# Reading a minibinder's interface with an IclR-type protein

Target, an HTH iclR-type domain-containing protein from Pseudomonadota: MLEFEPTISQRRRFGLFLLSAYRELRNVYPGGFESFLVATCAAMGNRHTGKPVNVSSIAAMTGIPRPTVIRKLHLLEEIGLASRSETRHGTMVSMSAESWDHVRPHVARLLELETELHTVSEN

Starting binder, a 63-residue minibinder: MDYILEVAKIAYFLGQFLLNASDYLYEKNGKPTKETKKIRKLGERLIEYAFYLMEEYLKEIHN

Structure prediction before any mutation:
């Protein structure tokens, strides 16, 4: 049951948090925010199914054109965070389990941002 | 009003990113920790917010 019906003040805090988080998310992966969406979508699908994720599915879920998804995946592969395989069912993507070390400082900063907004909201 | 779905998309994907991170940490640690619980909780709140925004959008298009 969602009890979340935000006040005007809470909407402002979430907006500020999302704005600050967006700046961080642009820097997580090479290729900016679109790479963040692609990588997150792929990892989400890998986690959900235990299998590689079809590139066309990533494009559909993110709204990013398939050729752009492929370009972002290439950048991720260059730094070892993703792998692709060509199959009868299309181009399939697996995110590396080692991606945690890459994202860890960004996650830490996101938690710091959330803590700062929690403290400010009490003033 | 078009911004509602864009904000919902950002909140949803940020939430899923944090859930992915929490799952990875859980696999590495073999158990939940204070850190994994904080990450997961924030991710879940962001996803709830995303669904709240989607519901608000649906109300507006029925007007």
């Amino acid at each position: 049951m969602l009890e979340f019906e935000p006040t005007i003040s809470q909407r402002r805090r979430f907006g500020l948090f999302l704005l600050s988080a967006y700046r961080e998310l642009r820097n997580v992966y090479p290729g900016g925010f679109e790479s963040f969406l692609v990588a997150t979508c792929a990892a989400m699908g890998n986690r959900h199914t235990g299998k590689p994720v079809n590139v066309s599915s990533i494009a559909a879920m993110t709204g990013i054109p398939r050729p752009t998804v492929i370009r972002k995946l290439h950048l991720l592969e260059e730094i070892g965070l993703a792998s692709r395989s060509e199959t009868r069912h299309g181009t399939m993507v697996s995110m590396s389990a080692e991606s945690w070390d890459h994202v860890r400082p960004h996650v830490a900063r996101l938690l710091e941002l959330e803590t700062e907004l929690h403290t400010v909201s009490e003033n | 009003m078009d911004y509602i779905l864009e904000v919902a998309k950002i909140a949803y994907f940020l939430g899923q990113f944090l859930l992915n991170a929490s799952d990875y940490l859980y696999e590495k640690n073999g158990k939940p920790t204070k850190e994994t619980k904080k990450i997961r909780k924030l991710g879940e709140r962001l996803i709830e917010y995303a669904f709240y925004l989607m519901e608000e959008y649906l109300k507006e298009i029925h007007n």

The site was a largely helical, hydrophobic surface. The binder's first helix ran past the target's Phe36, Leu37, Met44, Arg47 and Trp100, while its second lay against the target's Phe14, Phe17 and N-terminal loop. All structures and binding effects here were computed, so however plausible, they remain predictions.

Each variant was built on the parent, the best design so far, and compared with it. Swaps were carried forward only where stated.

## The hydrophobic core and its rim

The first variant combined L18F and K28E. The binder's Leu18 had grazed the target's Val107 and Leu110, and its Lys28 had no lasting contact. Compared with the parent, this variant showed a predicted gain in affinity and became the new parent. Its Phe18 packed against the target's Phe17, Val107 and Leu110, while its Glu28 hydrogen-bonded to Trp100 and formed a salt bridge with Arg104, despite Asp101 nearby. Fuller packing or charge pairing could each have helped.

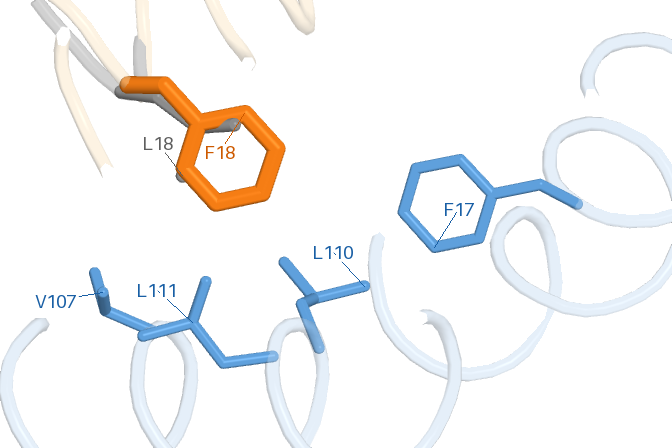
L18F beside the target's Phe17, Val107 and Leu110, with the old side chain gray, the new one orange and target residues blue. Each close-up shows one of several predicted models, with close polar atoms joined by dashes; the text follows the consensus of the predictions, so the two can differ.

Next came Y12W and D23E. The binder's Tyr12 had brushed the target's Met44 and Met61, and its Asp23 had a salt bridge to Arg47. Predicted affinity stayed level. The tryptophan packed on both methionines, while the glutamate touched Arg47 without the bridge. Either both changes mattered little or they cancelled.

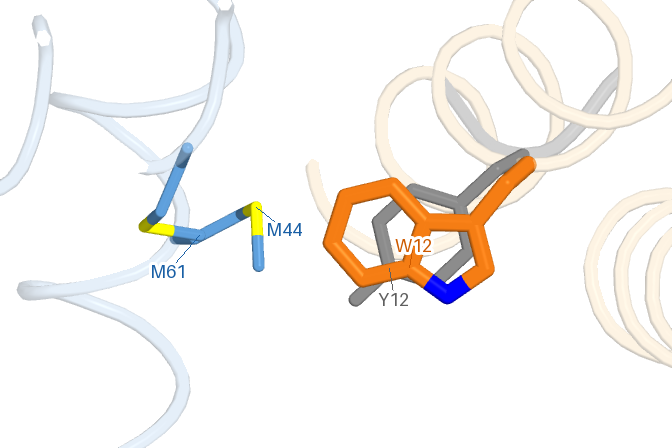
Y12W with the target's Met44 and Met61.

F13L and E48R altered the binder's Phe13, which lay on the target's Leu37, Cys41 and Thr62, and its Glu48, on Phe4. They produced far weaker predicted binding. The arginine still reached Phe4, but the leucine traded Cys41 for Met61, and the binder's Gln16 lost its hydrogen bond to Arg47. Leucine may have filled the ring's space poorly.

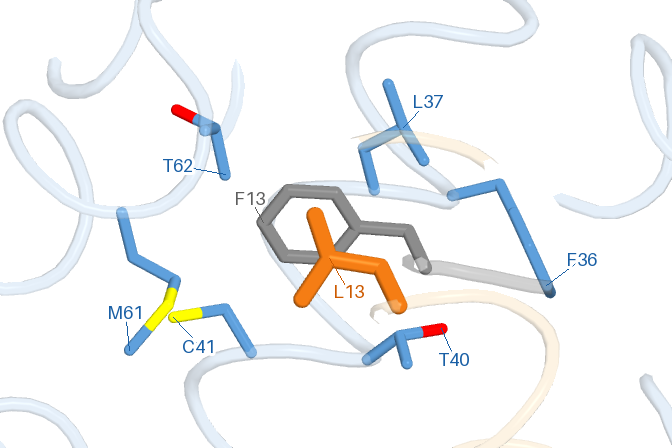
F13L among the target's Leu37, Cys41, Met61 and Thr62.

L14R and F17L replaced the binder's Leu14, against the target's Phe17 and Leu25, and the binder's Phe17, against Val28, Phe36, Val103, Val107 and Leu110. This variant was predicted to bind far less tightly. No reliable pose emerged, but burying a charge and shrinking a central ring were both plausible costs.

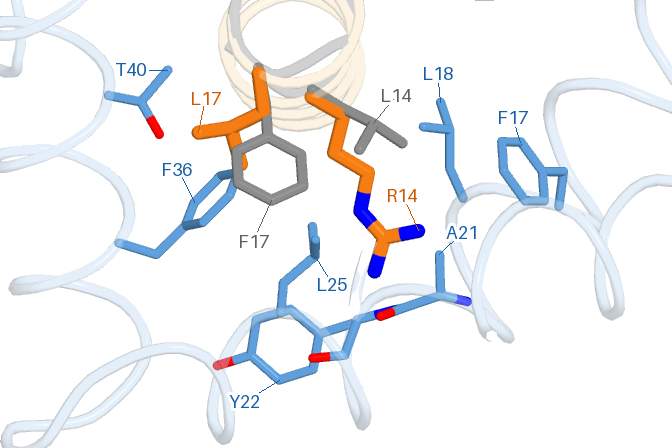
F17L and L14R, laid onto the parent's pose, near the target's Phe17, Leu25 and Phe36.

A21R and E48D followed. The binder's Ala21 had nestled against the target's Trp100 and Val107, and its Glu48 against Phe4. With these swapped in, the binder ended up far weaker in prediction. The aspartate kept Phe4. The arginine hydrogen-bonded to Trp100's backbone but sat near the target's Arg104, suggesting repulsion and crowding.

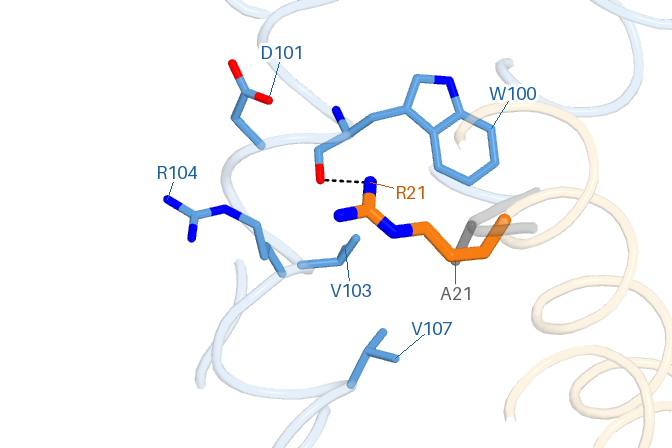
A21R near the target's Trp100, Arg104 and Val107.

F18H and K38E changed the binder's Phe18, on the target's Phe17, Val107 and Leu110, and its Lys38, which skimmed Thr115. Against the parent, the variant showed a large predicted loss of affinity. Its placement was uncertain, though polar histidine probably suited that oily patch poorly.

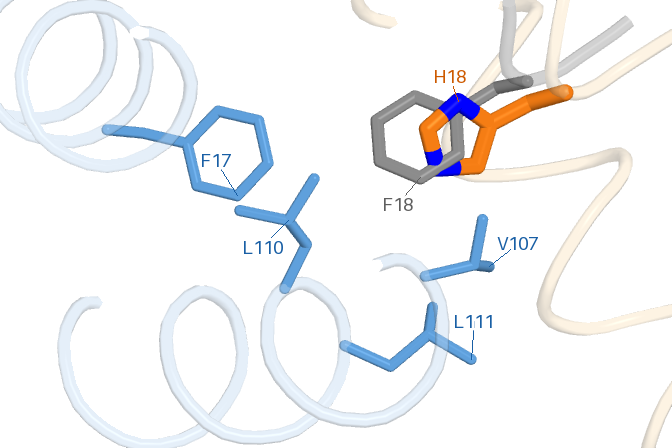
F18H with the target's Phe17, Val107 and Leu110.

## Polar anchors and their neighbours

N20H came with Y49R. The binder's Asn20 had hydrogen-bonded to the target's Thr40 backbone and Arg47, and its Tyr49 had covered Pro6, Arg11, Phe14 and Leu18. Predicted affinity fell steeply. Without a dependable pose, neither disturbed hydrogen bonds nor lost aromatic packing could be singled out.

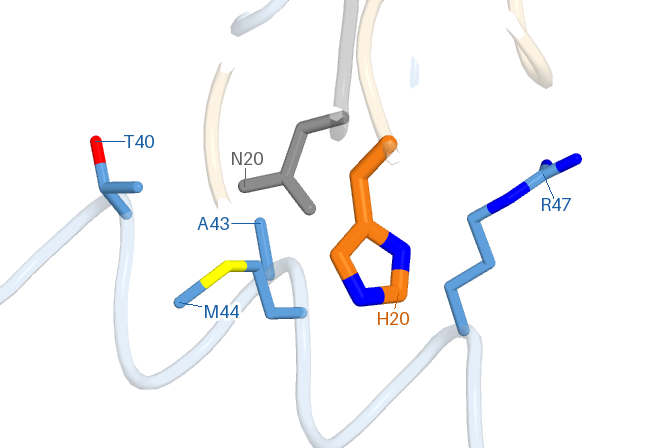
N20H beside the target's Thr40, Ala43 and Arg47.

A21G and D23E revisited the binder's Ala21, on the target's Trp100 and Val107, and its Asp23, paired with Arg47. The result was far weaker predicted binding. Neither new residue held a contact, and the binder's Lys9 and Phe13 lost Thr62. Since D23E had been tolerated earlier, suspicion fell on glycine, which removes a packing methyl group and tends to destabilize helices.

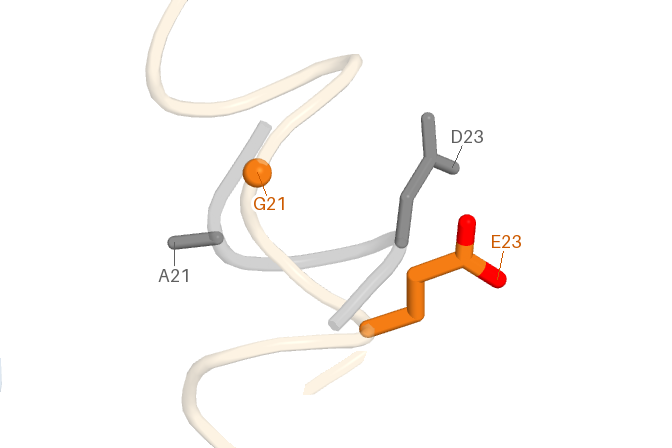
A21G and D23E, with the parent laid onto the new pose and no target residue close enough to draw.

Y12N and N20S replaced the binder's Tyr12, lightly touching the target's Met44 and Met61, and its Asn20, bonded to Thr40 and Arg47. The variant was expected to bind much less tightly. The new Asn12 made no stable contact, and Ser20 merely rested on the target's Met44. Serine was probably too short to preserve the hydrogen bonds.

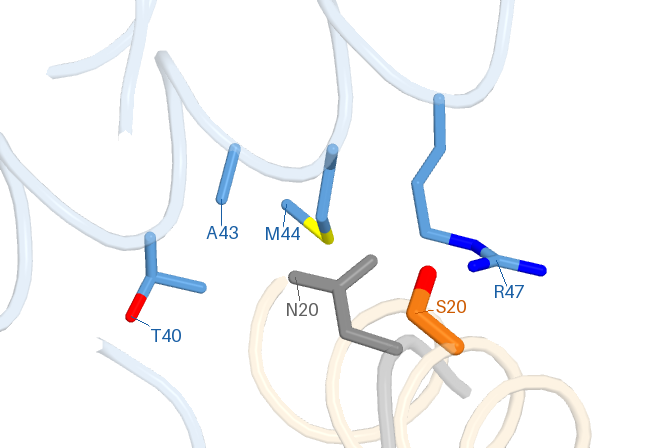
N20S with the target's Thr40, Met44 and Arg47.

F17T and R45Y changed the binder's Phe17, in the pocket around the target's Phe36 and Val107, and its Arg45, on Phe14. These swaps left a far weaker binder in the model. The tyrosine added Phe4, but the threonine kept only Phe36. As with leucine there, a smaller side chain probably left the pocket underfilled.

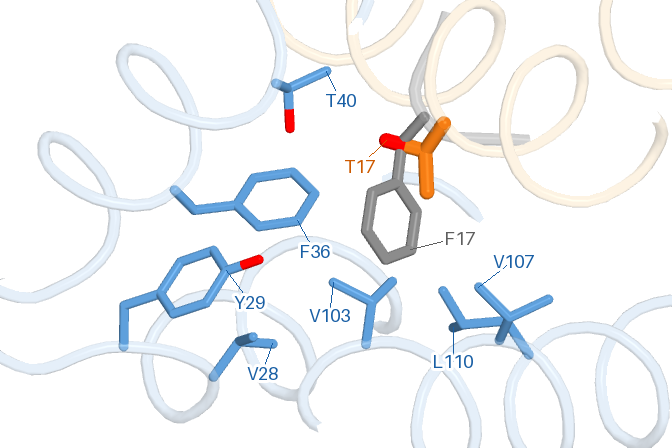
F17T among the target's Val28, Phe36, Val103, Val107 and Leu110.

F13Y and Y24A involved the binder's Phe13, on the target's Leu37, Cys41 and Thr62, and its Tyr24, on Trp100. Compared with the parent, predicted affinity was essentially unchanged. The new tyrosine kept the ring's contacts and hydrogen-bonded to the target's Met61 backbone, while alanine still touched Trp100. Preserved packing may explain the tolerance.

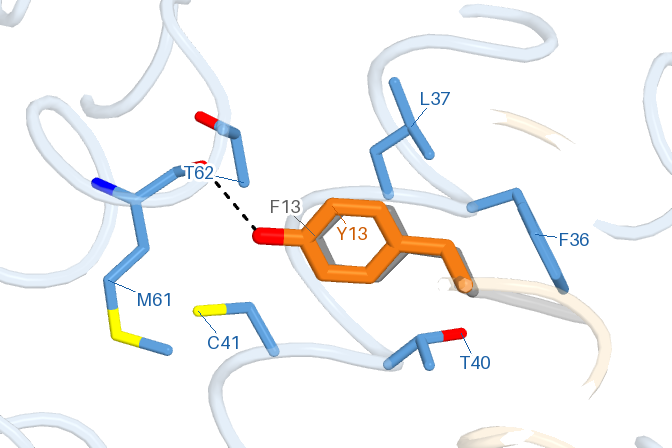
F13Y near the target's Leu37, Cys41, Met61 and Thr62.

F13L returned with F18Y. The binder's Phe13 had lain on the target's Leu37, Cys41 and Thr62, and its Phe18 on the target's Phe17, Val107 and Leu110. Computed affinity dropped sharply, and no trustworthy pose was found. This second loss with F13L suggested that position 13 needed a ring, though a buried hydroxyl at 18 could also have hurt.

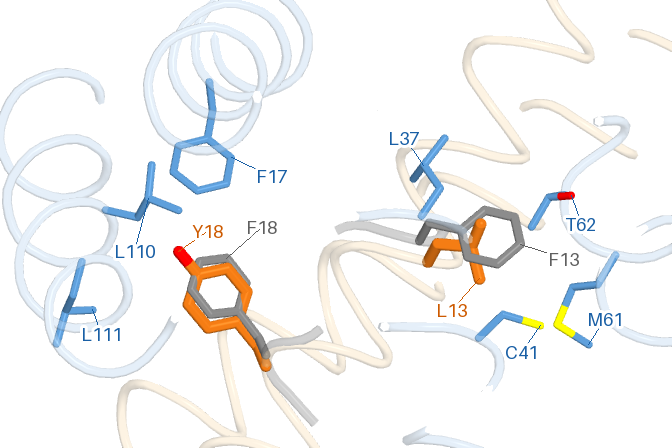
F13L and F18Y with the target's Phe17, Leu37, Cys41 and Leu110.

L14V and D23T altered the binder's Leu14, against the target's Phe17 and Leu25, and its Asp23, paired with Arg47. They produced tighter predicted binding, and this variant became the parent. The valine packed on the target's Ala21, Leu25 and Phe36, while the threonine touched Arg47 without a salt bridge. The bridge seemed dispensable and valine may have fitted more snugly, but neither swap was isolated.

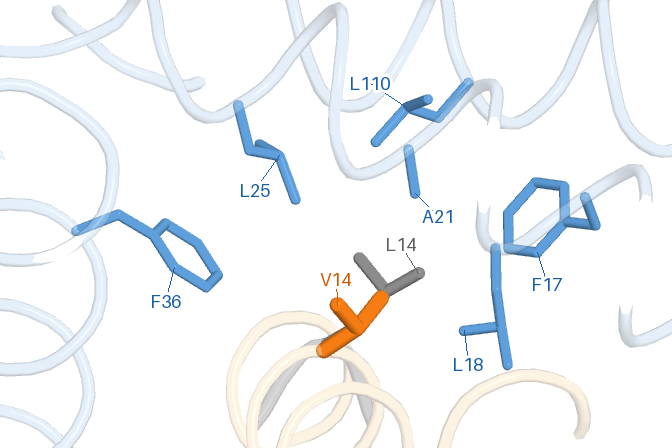
L14V among the target's Phe17, Ala21, Leu25 and Phe36.

## The second helix and the edges

L42A and R45L replaced the binder's Leu42, on the target's Phe17 and Glu114, and its Arg45, on Phe14. The variant was predicted to bind less tightly. The new leucine reached Phe4 and Phe14, but the alanine lost contact, perhaps leaving a gap over the target's Phe17.

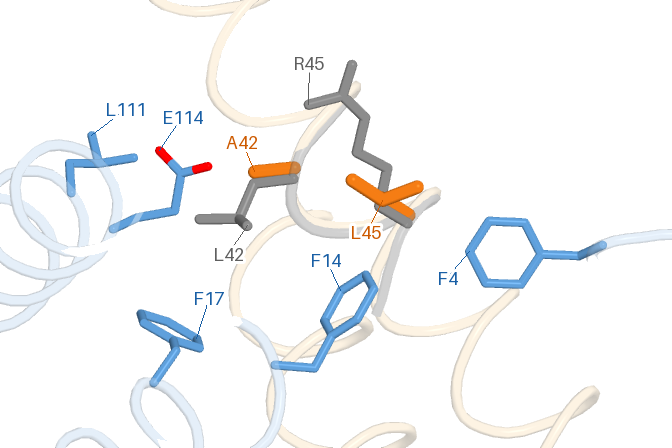
R45L and L42A near the target's Phe4, Phe14, Phe17 and Glu114.

L25E and E55K changed the binder's Leu25, on the target's Trp100, and its Glu55, on Leu2. With both swapped in, predicted binding resembled the parent's. The new glutamate only grazed Trp100 and the lysine made no lasting contact, so these edge contacts probably contributed little.

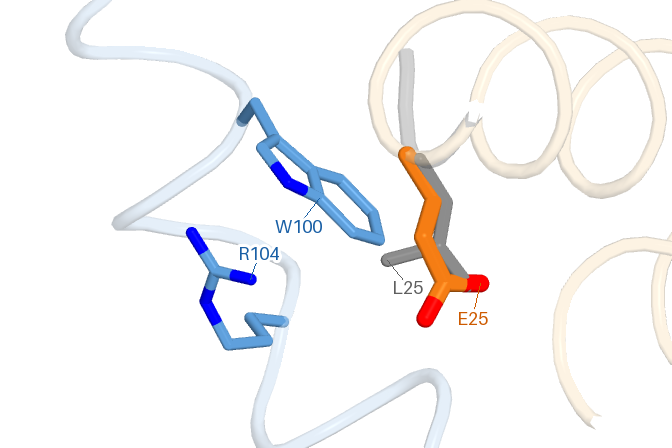
L25E beside the target's Trp100 and Arg104.

F13Y was then paired with E55K. The binder's Phe13 had touched the target's Leu37, Cys41, Met61 and Thr62, and its Glu55 had touched Leu2. The variant showed no real change in predicted affinity. Tyrosine again bonded to Met61's backbone, and lysine again lost Leu2. The extra hydrogen bond may only have repaid the cost of taking a hydroxyl out of water.

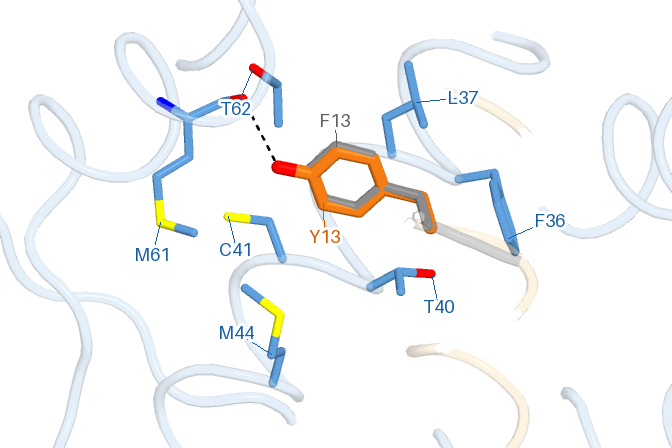
F13Y with the target's Leu37, Cys41, Met61 and Thr62.

Y24A and Y52F concerned the binder's Tyr24, on the target's Trp100, and its Tyr52, on Phe4 and Pro6. Computed affinity held steady. Alanine kept Trp100, and phenylalanine kept its predecessor's contacts while adding Arg11. Neither the ring at 24 nor the hydroxyl at 52 appeared essential.

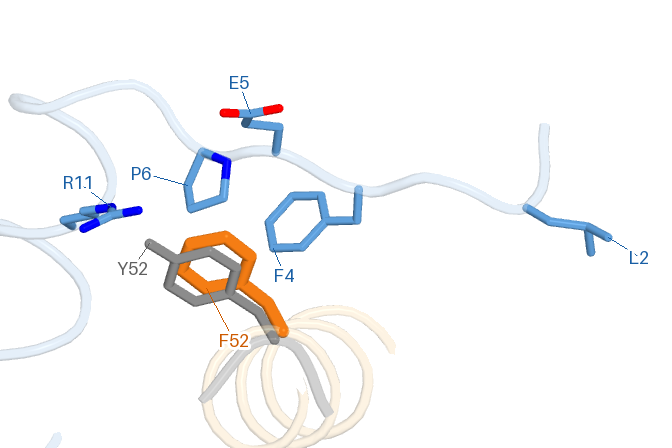
Y52F near the target's Phe4, Pro6 and Arg11.

V7W and A11P changed the binder's Val7, which brushed the target's Leu18, and its Ala11, which packed on it. They yielded weaker predicted binding. The tryptophan found no stable partner, and the proline kept Leu18, but the binder's Ile10 lost the target's Phe33. Proline, lacking a backbone NH, may have distorted the helix.

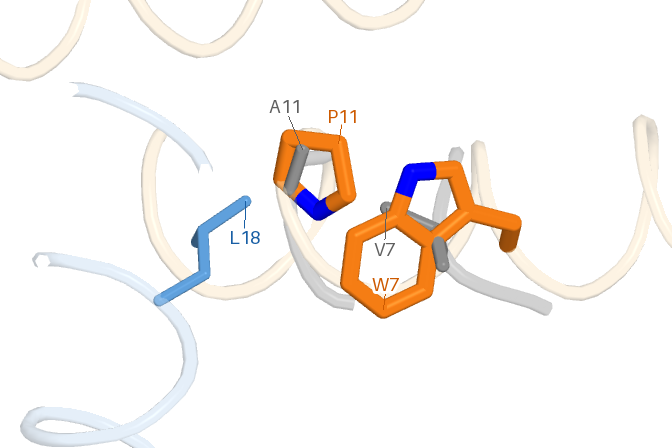
A11P and V7W beside the target's Leu18.

## The whole interface

The best design carried L14V, L18F, D23T and K28E. It was predicted to bind far better than the starting binder, with a confidently modelled interface.

Final binder: MDYILEVAKIAYFVGQFFLNASTYLYEENGKPTKETKKIRKLGERLIEYAFYLMEEYLKEIHN

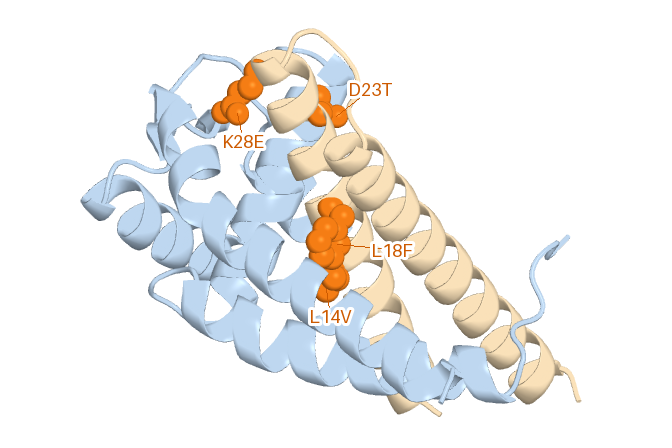
The final complex, with the target pale blue, the binder pale orange and side chains that differ from the start as orange spheres.

Because swaps came in pairs, lessons about single positions were inferences. The predictions favored a hydrophobic core on the binder's first helix: phenylalanine or tyrosine at 13 against the target's Leu37 and Cys41, compact valine at 14, and phenylalanines at 17 and 18 around the target's Val107. They also favored alanine at 21 beside the target's Trp100, with Leu42 and Tyr49 supporting from the binder's second helix.

Among polar contacts, they favored the binder's Asn20, bonded to the target's Thr40 and Arg47, and possibly its Glu28, facing Arg104. Binder positions 23, 24, 25, 52 and 55 tolerated the changes tried. The predictions argued against shrinking the core rings, putting charged or polar groups into the oily patches, and placing glycine or proline within the first helix.